# Designing a nanobody against a Salmonella pilus biosynthesis protein

The target is a toxin co-regulated pilus biosynthesis Q family protein from Salmonella enterica.

Target sequence: MSTPTPQLTGTPVKALSSGPEWKAAAGITLQESLTAWAEKADCPNGGHWIVIWQTPVDYLVEAPLTFRGSFESALDQVFDLYRPAEKRLYAEASRAQCLVSVTGRPVDR

Starting nanobody, numbered sequentially along the chain: QVQLVETGGGLVQPGGSLRLSCTASGFTFSSYPMTWYRQAPGKQRELVAVIARKDNHGNYTDSVRGRFTISRDNTKNMVYLQMNSLKPEDTAVYYCNVNGGNSWGQGTQVTVSS

In silico complex, binder last:
Amino acid sequence: MSTPTPQLTGTPVKALSSGPEWKAAAGITLQESLTAWAEKADCPNGGHWIVIWQTPVDYLVEAPLTFRGSFESALDQVFDLYRPAEKRLYAEASRAQCLVSVTGRPVDR
Amino acid sequence: QVQLVETGGGLVQPGGSLRLSCTASGFTFSSYPMTWYRQAPGKQRELVAVIARKDNHGNYTDSVRGRFTISRDNTKNMVYLQMNSLKPEDTAVYYCNVNGGNSWGQGTQVTVSS
Repeated sequence: MSTPTPQLTGTPVKALSSGPEWKAAAGITLQESLTAWAEKADCPNGGHWIVIWQTPVDYLVEAPLTFRGSFESALDQVFDLYRPAEKRLYAEASRAQCLVSVTGRPVDR
Repeated sequence: QVQLVETGGGLVQPGGSLRLSCTASGFTFSSYPMTWYRQAPGKQRELVAVIARKDNHGNYTDSVRGRFTISRDNTKNMVYLQMNSLKPEDTAVYYCNVNGGNSWGQGTQVTVSS
């Protein structure tokens, strides 16, 4: 059987992630940005995600950031970006509780 | 300066109910999620419930889901924990807290005992 649908374009189209877009504006803190993301992020257990920020460490977003994909993927990407920061931030997500905990050190010291 | 004052604890029999209150000051209350934690003697402080900053959507640990309800009143800077069907294992000092804060109140003691 030939292709079921005519190709609409000749362009390479899967360069975009097919998921939603997550933006952090310059001049806004990382904590505020992720808190706002969580409010828009549906959670499998119903409702939306909540971020709790359990460290005094925070960073000002210095240039606009855009990530694509699931909420959890966007979290992975942004914490990868901030891994080299002077005071490292750690995030742990629980789908069962729909909760992201951000801390300044691993749980076991 | 962040200040958190917990009230409403007491001695109650198994199956009973209590309502905890937390008055918060020193920060823009409506901008942050709020949490309840508890700490039993000799144990680490553990999460009980969290409530989103603007709606009354609460998330709970499994041990309290269906029995406890977190709520907030942003006009009064208060967060609440309604505790129903209390069990002896709920005995602990209960604390509220805000994101990123190192400030803790004295907590309020809940004792569930016959």

Every structure and outcome here is a computed prediction, and no binding was measured.

## CDR contacts with the target's strands and helix

If we swap in V50L and N99I, does the binder hold onto the target any differently? Yes, it is predicted to lose much of its hold, with no reliable pose. In the starting design, binder Val50 in CDR2 rests on target Ile50 and Leu99. Binder Asn99 in CDR3 lies against target Ile52 and Trp53 and hydrogen-bonds to the latter's backbone. Isoleucine's side chain cannot make that bond, though either substitution could be responsible.

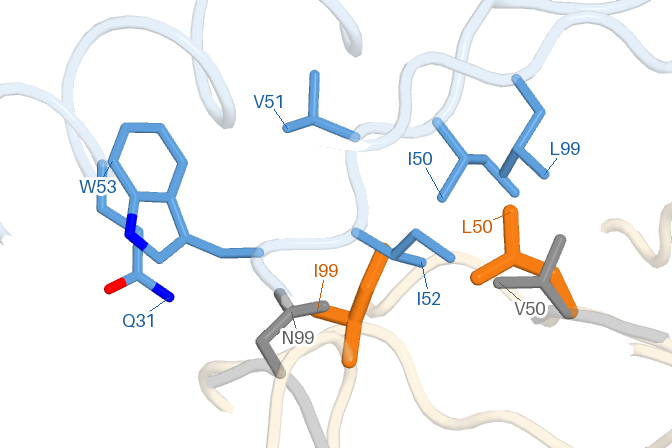
V50L and N99I overlaid on the earlier pose near target Ile50, Ile52, Trp53 and Leu99, with old side chains gray, new ones orange and target residues blue. The close-ups each come from a single predicted structure, whose polar contacts are dashed; a bond that most other predictions lack is treated as absent in the text.

Is R53Y bad news for binding? Yes, very bad news in the prediction, which finds no convincing placement. Binder Arg53 in CDR2 forms salt bridges with Glu32 and Glu39 on a target helix and leans on Thr35 between them. Tyrosine is uncharged, so it presumably cannot satisfy this acidic patch.

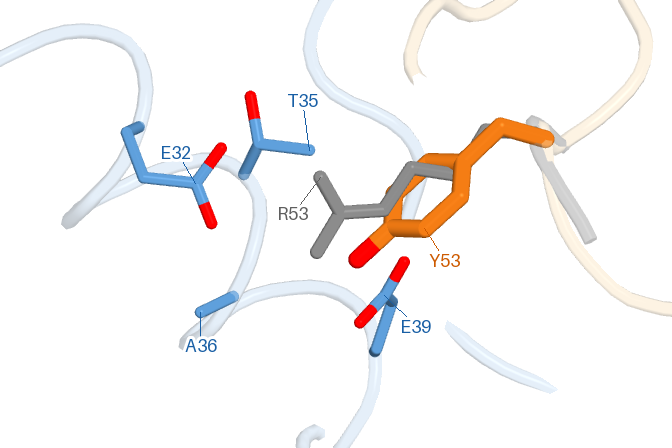
R53Y overlaid on the earlier pose beside target Glu32, Thr35 and Glu39.

What happens to binding when the binder carries N99M? It probably deteriorates sharply, and the modelled pose becomes uncertain. This time binder Asn99 changes alone. Methionine could plausibly cover target Ile52 and Trp53, but it lacks an amide to pair with the strand's backbone, suggesting that hydrophobic contact is not enough here.

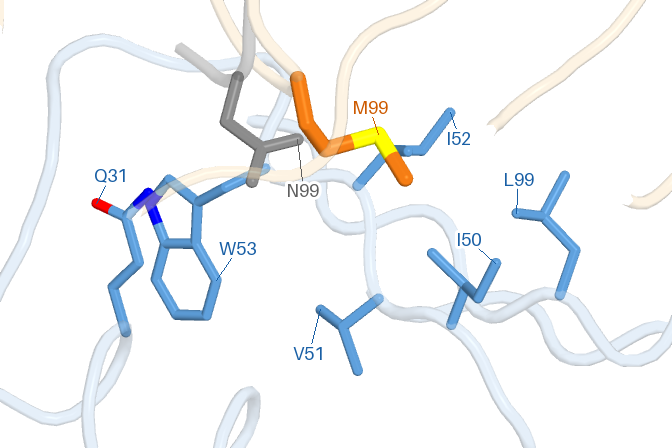
N99M overlaid on the earlier pose near target Val51, Ile52 and Trp53.

Is the variant with D55Q and G101S going to bind worse? Yes, far worse by prediction, without a dependable pose. Binder Asp55 in CDR2 only grazes target His48, and binder Gly101 in CDR3 only grazes target Trp53. Such light contacts do not explain the drop. Aspartate and glycine both suit tight turns, so either substitution might disturb a loop's shape.

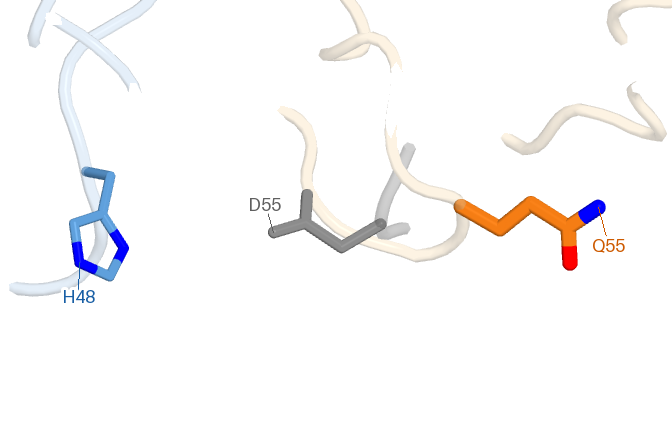
D55Q beside target His48.

Does N99L make the association less stable? Yes, it is expected to be much less stable, and no pose is well supported. Leucine is close to asparagine in size and branching, but its side chain cannot hydrogen-bond to the backbone of target Trp53. That points to polarity as what binder position 99 needs.

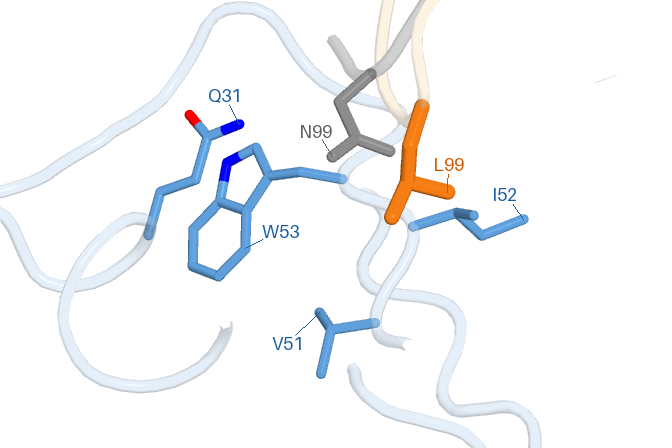
N99L overlaid on the earlier pose near target Val51, Ile52 and Trp53.

## The rim of the interface and the target's His48 loop

Is the Y32L variant predicted to be the better binder? Yes, predicted better, and it becomes the current lead. Binder Tyr32 in CDR1 just brushes target Gln31, while leucine makes no lasting contact. Binder Arg53 also stops packing against target Glu39, though their salt bridge remains. The contacts do not account for the gain; perhaps the smaller side chain lets CDR1 settle more comfortably.

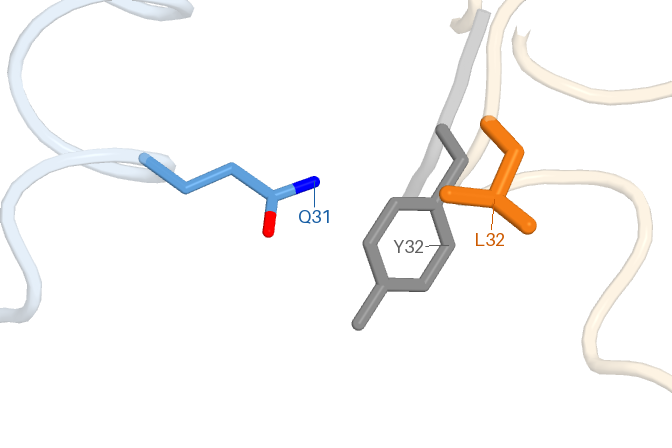
Y32L near target Gln31.

With H57R swapped into the current lead, does the binder hold on any differently? Yes, its predicted hold is far weaker, and it has no trustworthy pose. Binder His57 in CDR2 nestles against Gly47 and His48 in a target loop, hydrogen-bonding to the His48 backbone. Arginine can donate hydrogen bonds too, but its long, charged chain probably fits this spot less well than a compact ring.

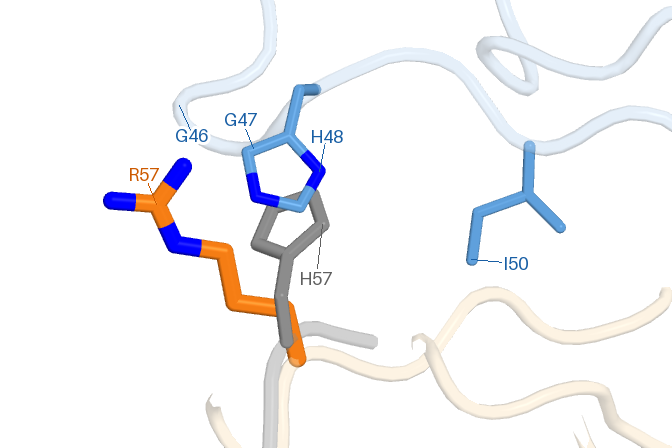
H57R beside target Gly46, Gly47, His48 and Ile50.

May I ask whether K54R together with H57R is bad news for binding? Yes, the predicted loss is large, and the placement is unresolved. Binder Lys54 in CDR2 has no persistent target contact in the current lead, and arginine keeps its charge. Removing binder His57 from the target's loop is already damaging alone, so we learn only that K54R does not rescue it.

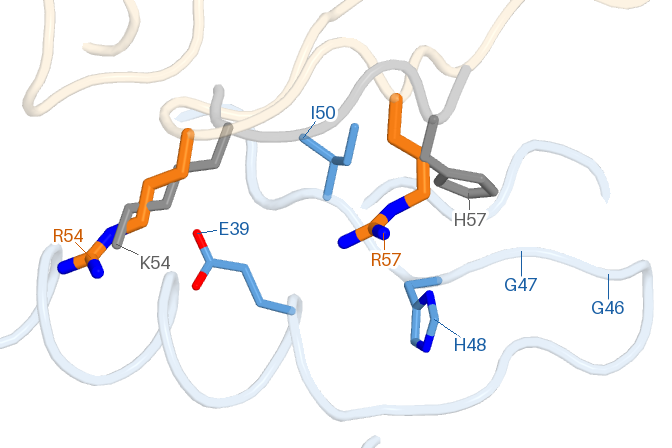
K54R and H57R near target Glu39, Gly47 and His48.

What happens to binding when the binder carries N102G? It probably stays level, and the current lead is retained. Neither asparagine nor glycine at this CDR3 position keeps in contact with the target, so trimming the side chain appears to cost nothing in this design.

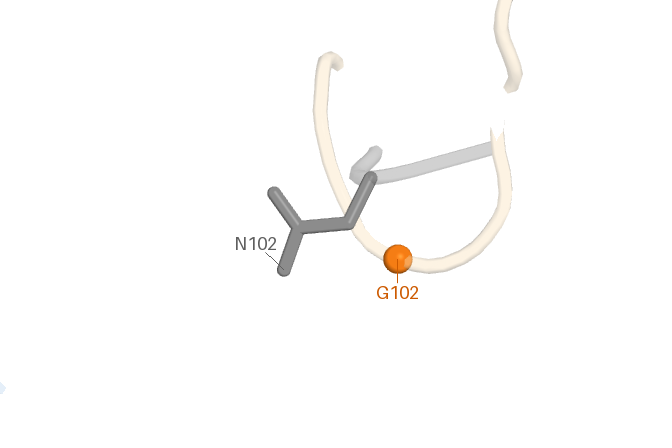
N102G, with no target residue close enough to be drawn.

Is the variant with P33N and H57R going to bind worse? Yes, it is computed to bind far worse, with no credible pose. Binder Pro33 in CDR1 only skims target Ile50 and Val51, whereas binder His57 engages the target's His48 loop. Since H57R alone produces a similar drop, this variant says little about asparagine at position 33.

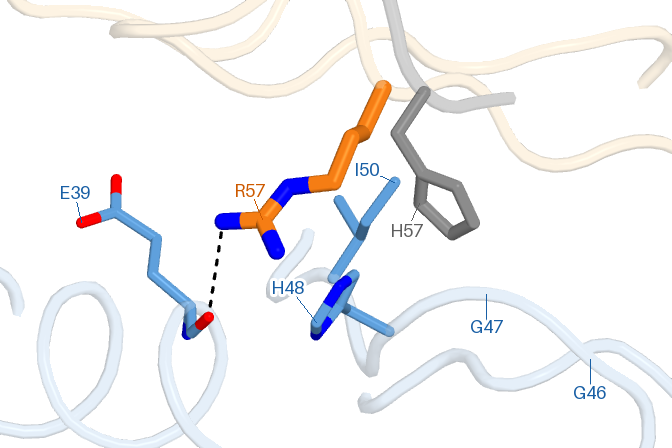
H57R near target Gly47, His48 and Ile50.

## Around target Ile50 and Val51

Do P33N and G58S make the association less stable? No, it is predicted to become more stable, and both substitutions join Y32L in the current lead. Binder Asn33 hydrogen-bonds to the backbone of target Val51, which proline only skimmed. In CDR2, Ser58 lightly touches target Ile50, where glycine had no regular contact.

Binder His57 also gains a hydrogen bond to the target's Gly46 backbone. Some packing disappears: binder Val50, Ala52 and His57 leave target Leu99, Ile50 and Gly47, respectively. Satisfying an exposed strand backbone is a plausible source of the gain, but the credit belongs to the pair.

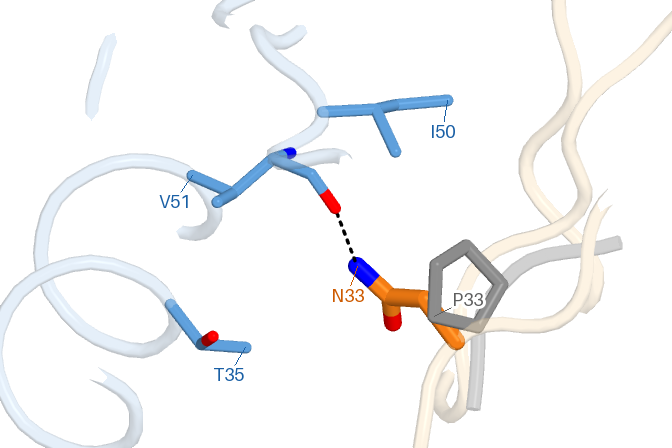
P33N beside target Thr35, Ile50 and Val51.

Is the V50P variant predicted to bind better? Yes, predicted better, so it takes over as the current lead. Binder Pro50 sits against target Ile50 and Ile52 just as valine did, while binder His57 loses its bond to the target's Gly46 backbone. The contacts leave the improvement unexplained. Proline may stiffen the base of CDR2 while still offering a small nonpolar surface.

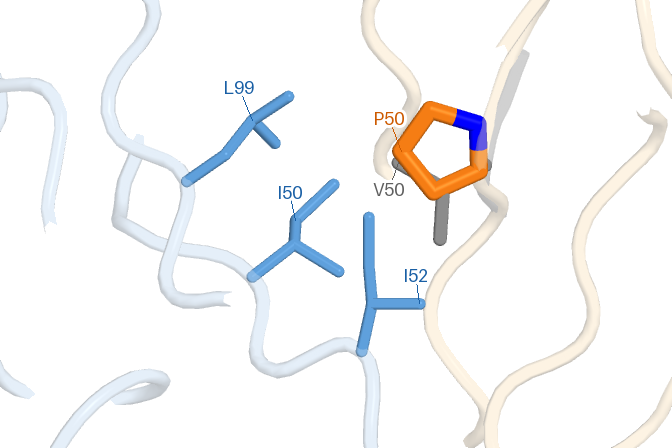
V50P beside target Ile50, Ile52 and Leu99.

## The strand backbone and the acidic helix

If we swap in R53N and N99S, does the binder's hold change? Yes, it weakens greatly in the prediction, leaving no clear pose. In the current lead, binder Arg53 pairs with target Glu32 and Glu39, and binder Asn99 hydrogen-bonds to the backbone of both Val51 and Trp53. Asparagine at 53 lacks the charge, and serine at 99 may be too short. Their effects cannot be separated.

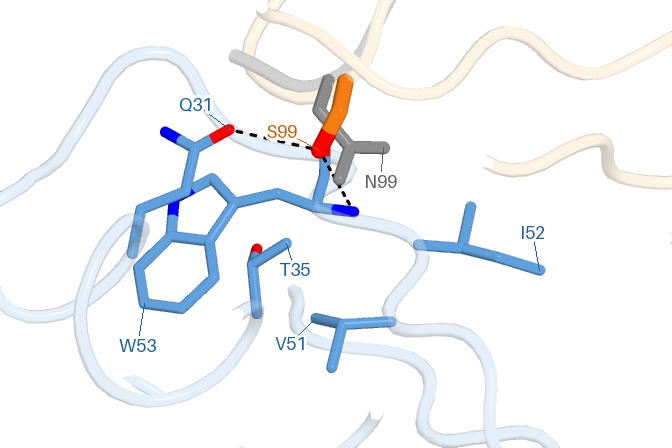
N99S near target Val51, Ile52 and Trp53.

Are N99M and N102F bad news for binding? Yes, predicted binding falls a long way. Binder Met99 merely brushes target Trp53 and Thr55, giving up asparagine's backbone bonds and close packing. Binder Phe102 rests on target Pro56, as Asn102 does in the current lead. Binder Asn33 and Asn59 gain packing on target Ile50 and Gln97, respectively, but this apparently cannot compensate. Given its earlier result alone, N99M is the likelier cause.

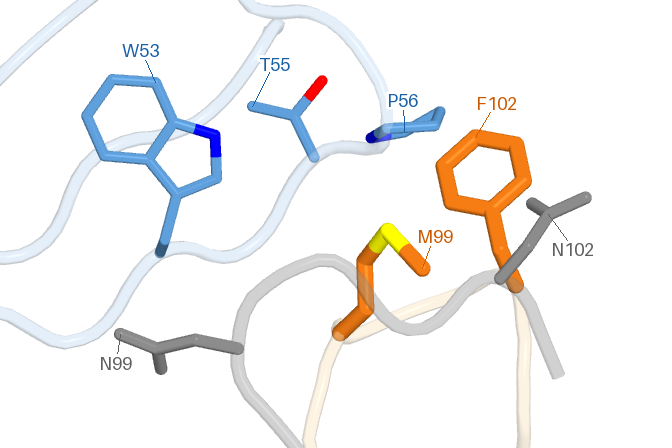
N99M and N102F near target Trp53, Thr55 and Pro56, with the old binder overlaid on the new pose.

What happens to binding when the binder carries K54P and N99Y? It probably deteriorates severely, and the modelled binder adopts a different pose. Binder Lys54 forms a salt bridge with target Glu39 in the current lead; proline instead lies against target Thr103. Binder Tyr99 leaves target Val51 and Trp53 for Ile50, Gln97 and Leu99, with a backbone hydrogen bond to Gln97. These contacts seem a poor replacement, though neither substitution is isolated.

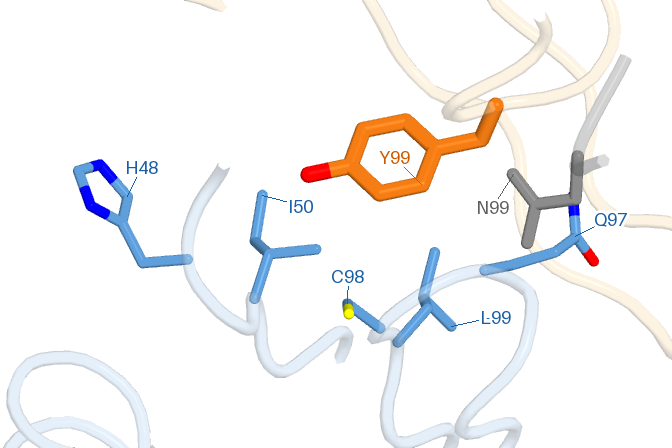
N99Y near target Ile50, Gln97 and Leu99, with the old binder overlaid on the new pose.

Is the N33I variant going to bind worse? Yes, it is predicted to bind worse, though less drastically. Binder Ile33 trades the hydrogen bond to target Val51 for packing on target Ile50, and binder Pro50 picks up contact with target Leu99. The backbone bond appears to be worth more than the added hydrophobic contact.

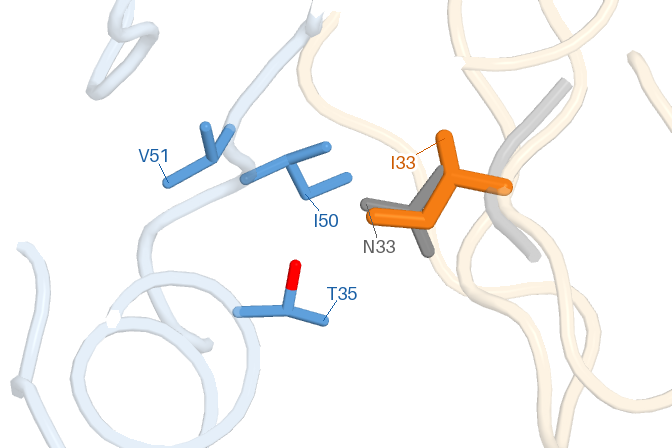
N33I beside target Thr35, Ile50 and Val51.

Do R53D and G100Y make the association less stable? Yes, far less stable as modelled, with no settled pose. Aspartate at binder position 53 brings a negative charge toward target Glu32 and Glu39. Binder Gly100 in CDR3 bonds backbone to backbone with target Trp53, a close approach that tyrosine might obstruct. Either substitution could explain the loss.

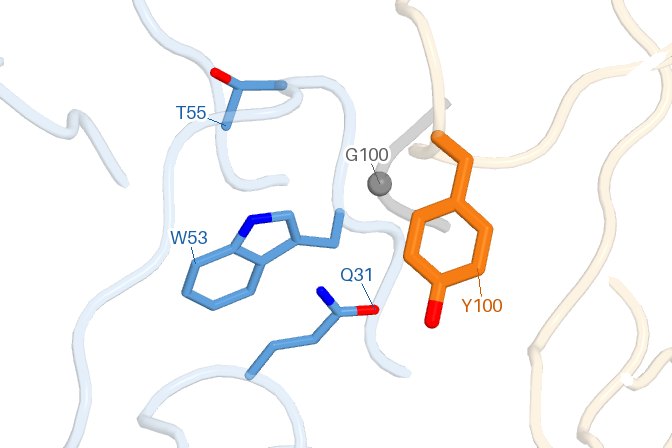
G100Y overlaid on the earlier pose near target Gln31, Trp53 and Thr55.

Is the R53P variant predicted to be the better binder? No, predicted far worse. Binder Pro53 makes no sustained target contact, so the salt bridges to target Glu32 and Glu39 and the packing on Thr35 all vanish. Binder Pro50 gains contact with target Leu99, apparently small compensation for releasing the helix.

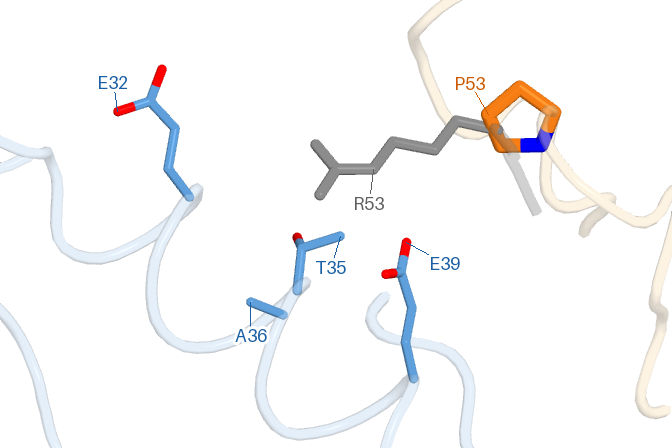
R53P near target Glu32, Thr35 and Glu39.

If we swap in R53N and S58R, does the binder hold on any differently? Yes, its predicted grip is much poorer, and no reliable pose emerges. Binder position 53 loses its charge, while an arginine replaces binder Ser58, which lightly touches target Ile50. S58R may do harm of its own, but a positive charge elsewhere in CDR2 evidently does not stand in for Arg53.

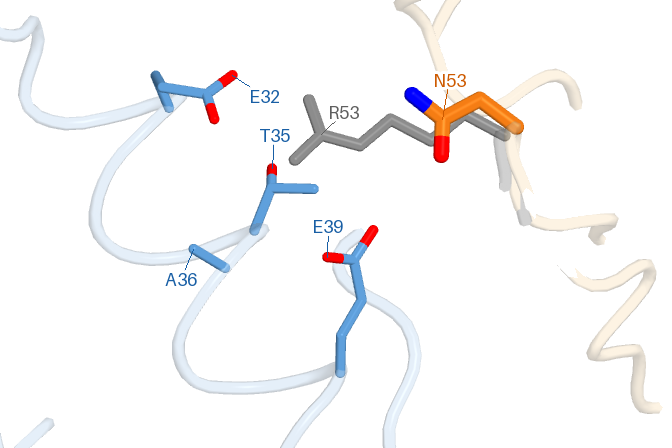
R53N overlaid on the earlier pose beside target Glu32, Thr35 and Glu39.

## The whole interface

The best design carries Y32L, P33N, V50P and G58S. It is predicted to bind far better than the starting nanobody, with a confidently modelled interface.

Final sequence: QVQLVETGGGLVQPGGSLRLSCTASGFTFSSLNMTWYRQAPGKQRELVAPIARKDNHSNYTDSVRGRFTISRDNTKNMVYLQMNSLKPEDTAVYYCNVNGGNSWGQGTQVTVSS

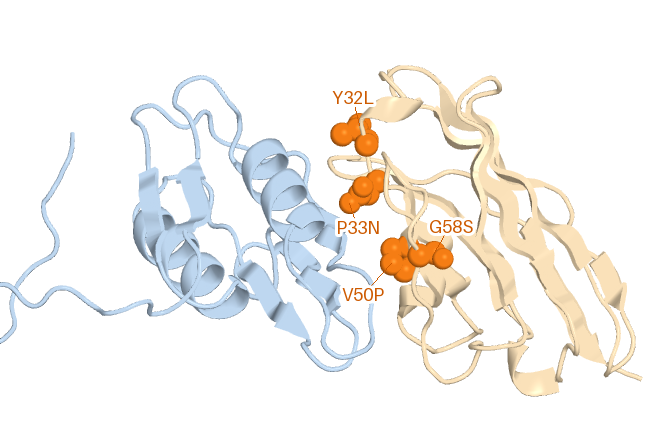
The final complex, with the target pale blue, the binder pale orange and the side chains that differ from the start shown as orange spheres.

The predictions favor polar partners for the backbone of the target's Val51–Trp53 strand. Binder Asn33 and Asn99 provide these, alongside the backbone of Gly100. Target Ile50 and Ile52 suit nonpolar cover, supplied by binder Pro50 and framework Leu47, while framework Tyr37 rests on target Gln54.

On the acidic helix, the predictions favor long, positive side chains: binder Arg53 reaches target Glu32 and Glu39, and Lys54 joins it at Glu39. The target's His48 loop is met by binder His57 and Asp55, and binder Asn59 bonds to the backbone of target Gln97. At the rim, leucine is preferred to tyrosine at binder position 32.

The substitutions to avoid, on these predictions, are those that remove the charge at binder position 53, put arginine at 57, or exchange the asparagines at 33 and 99 for hydrophobic side chains.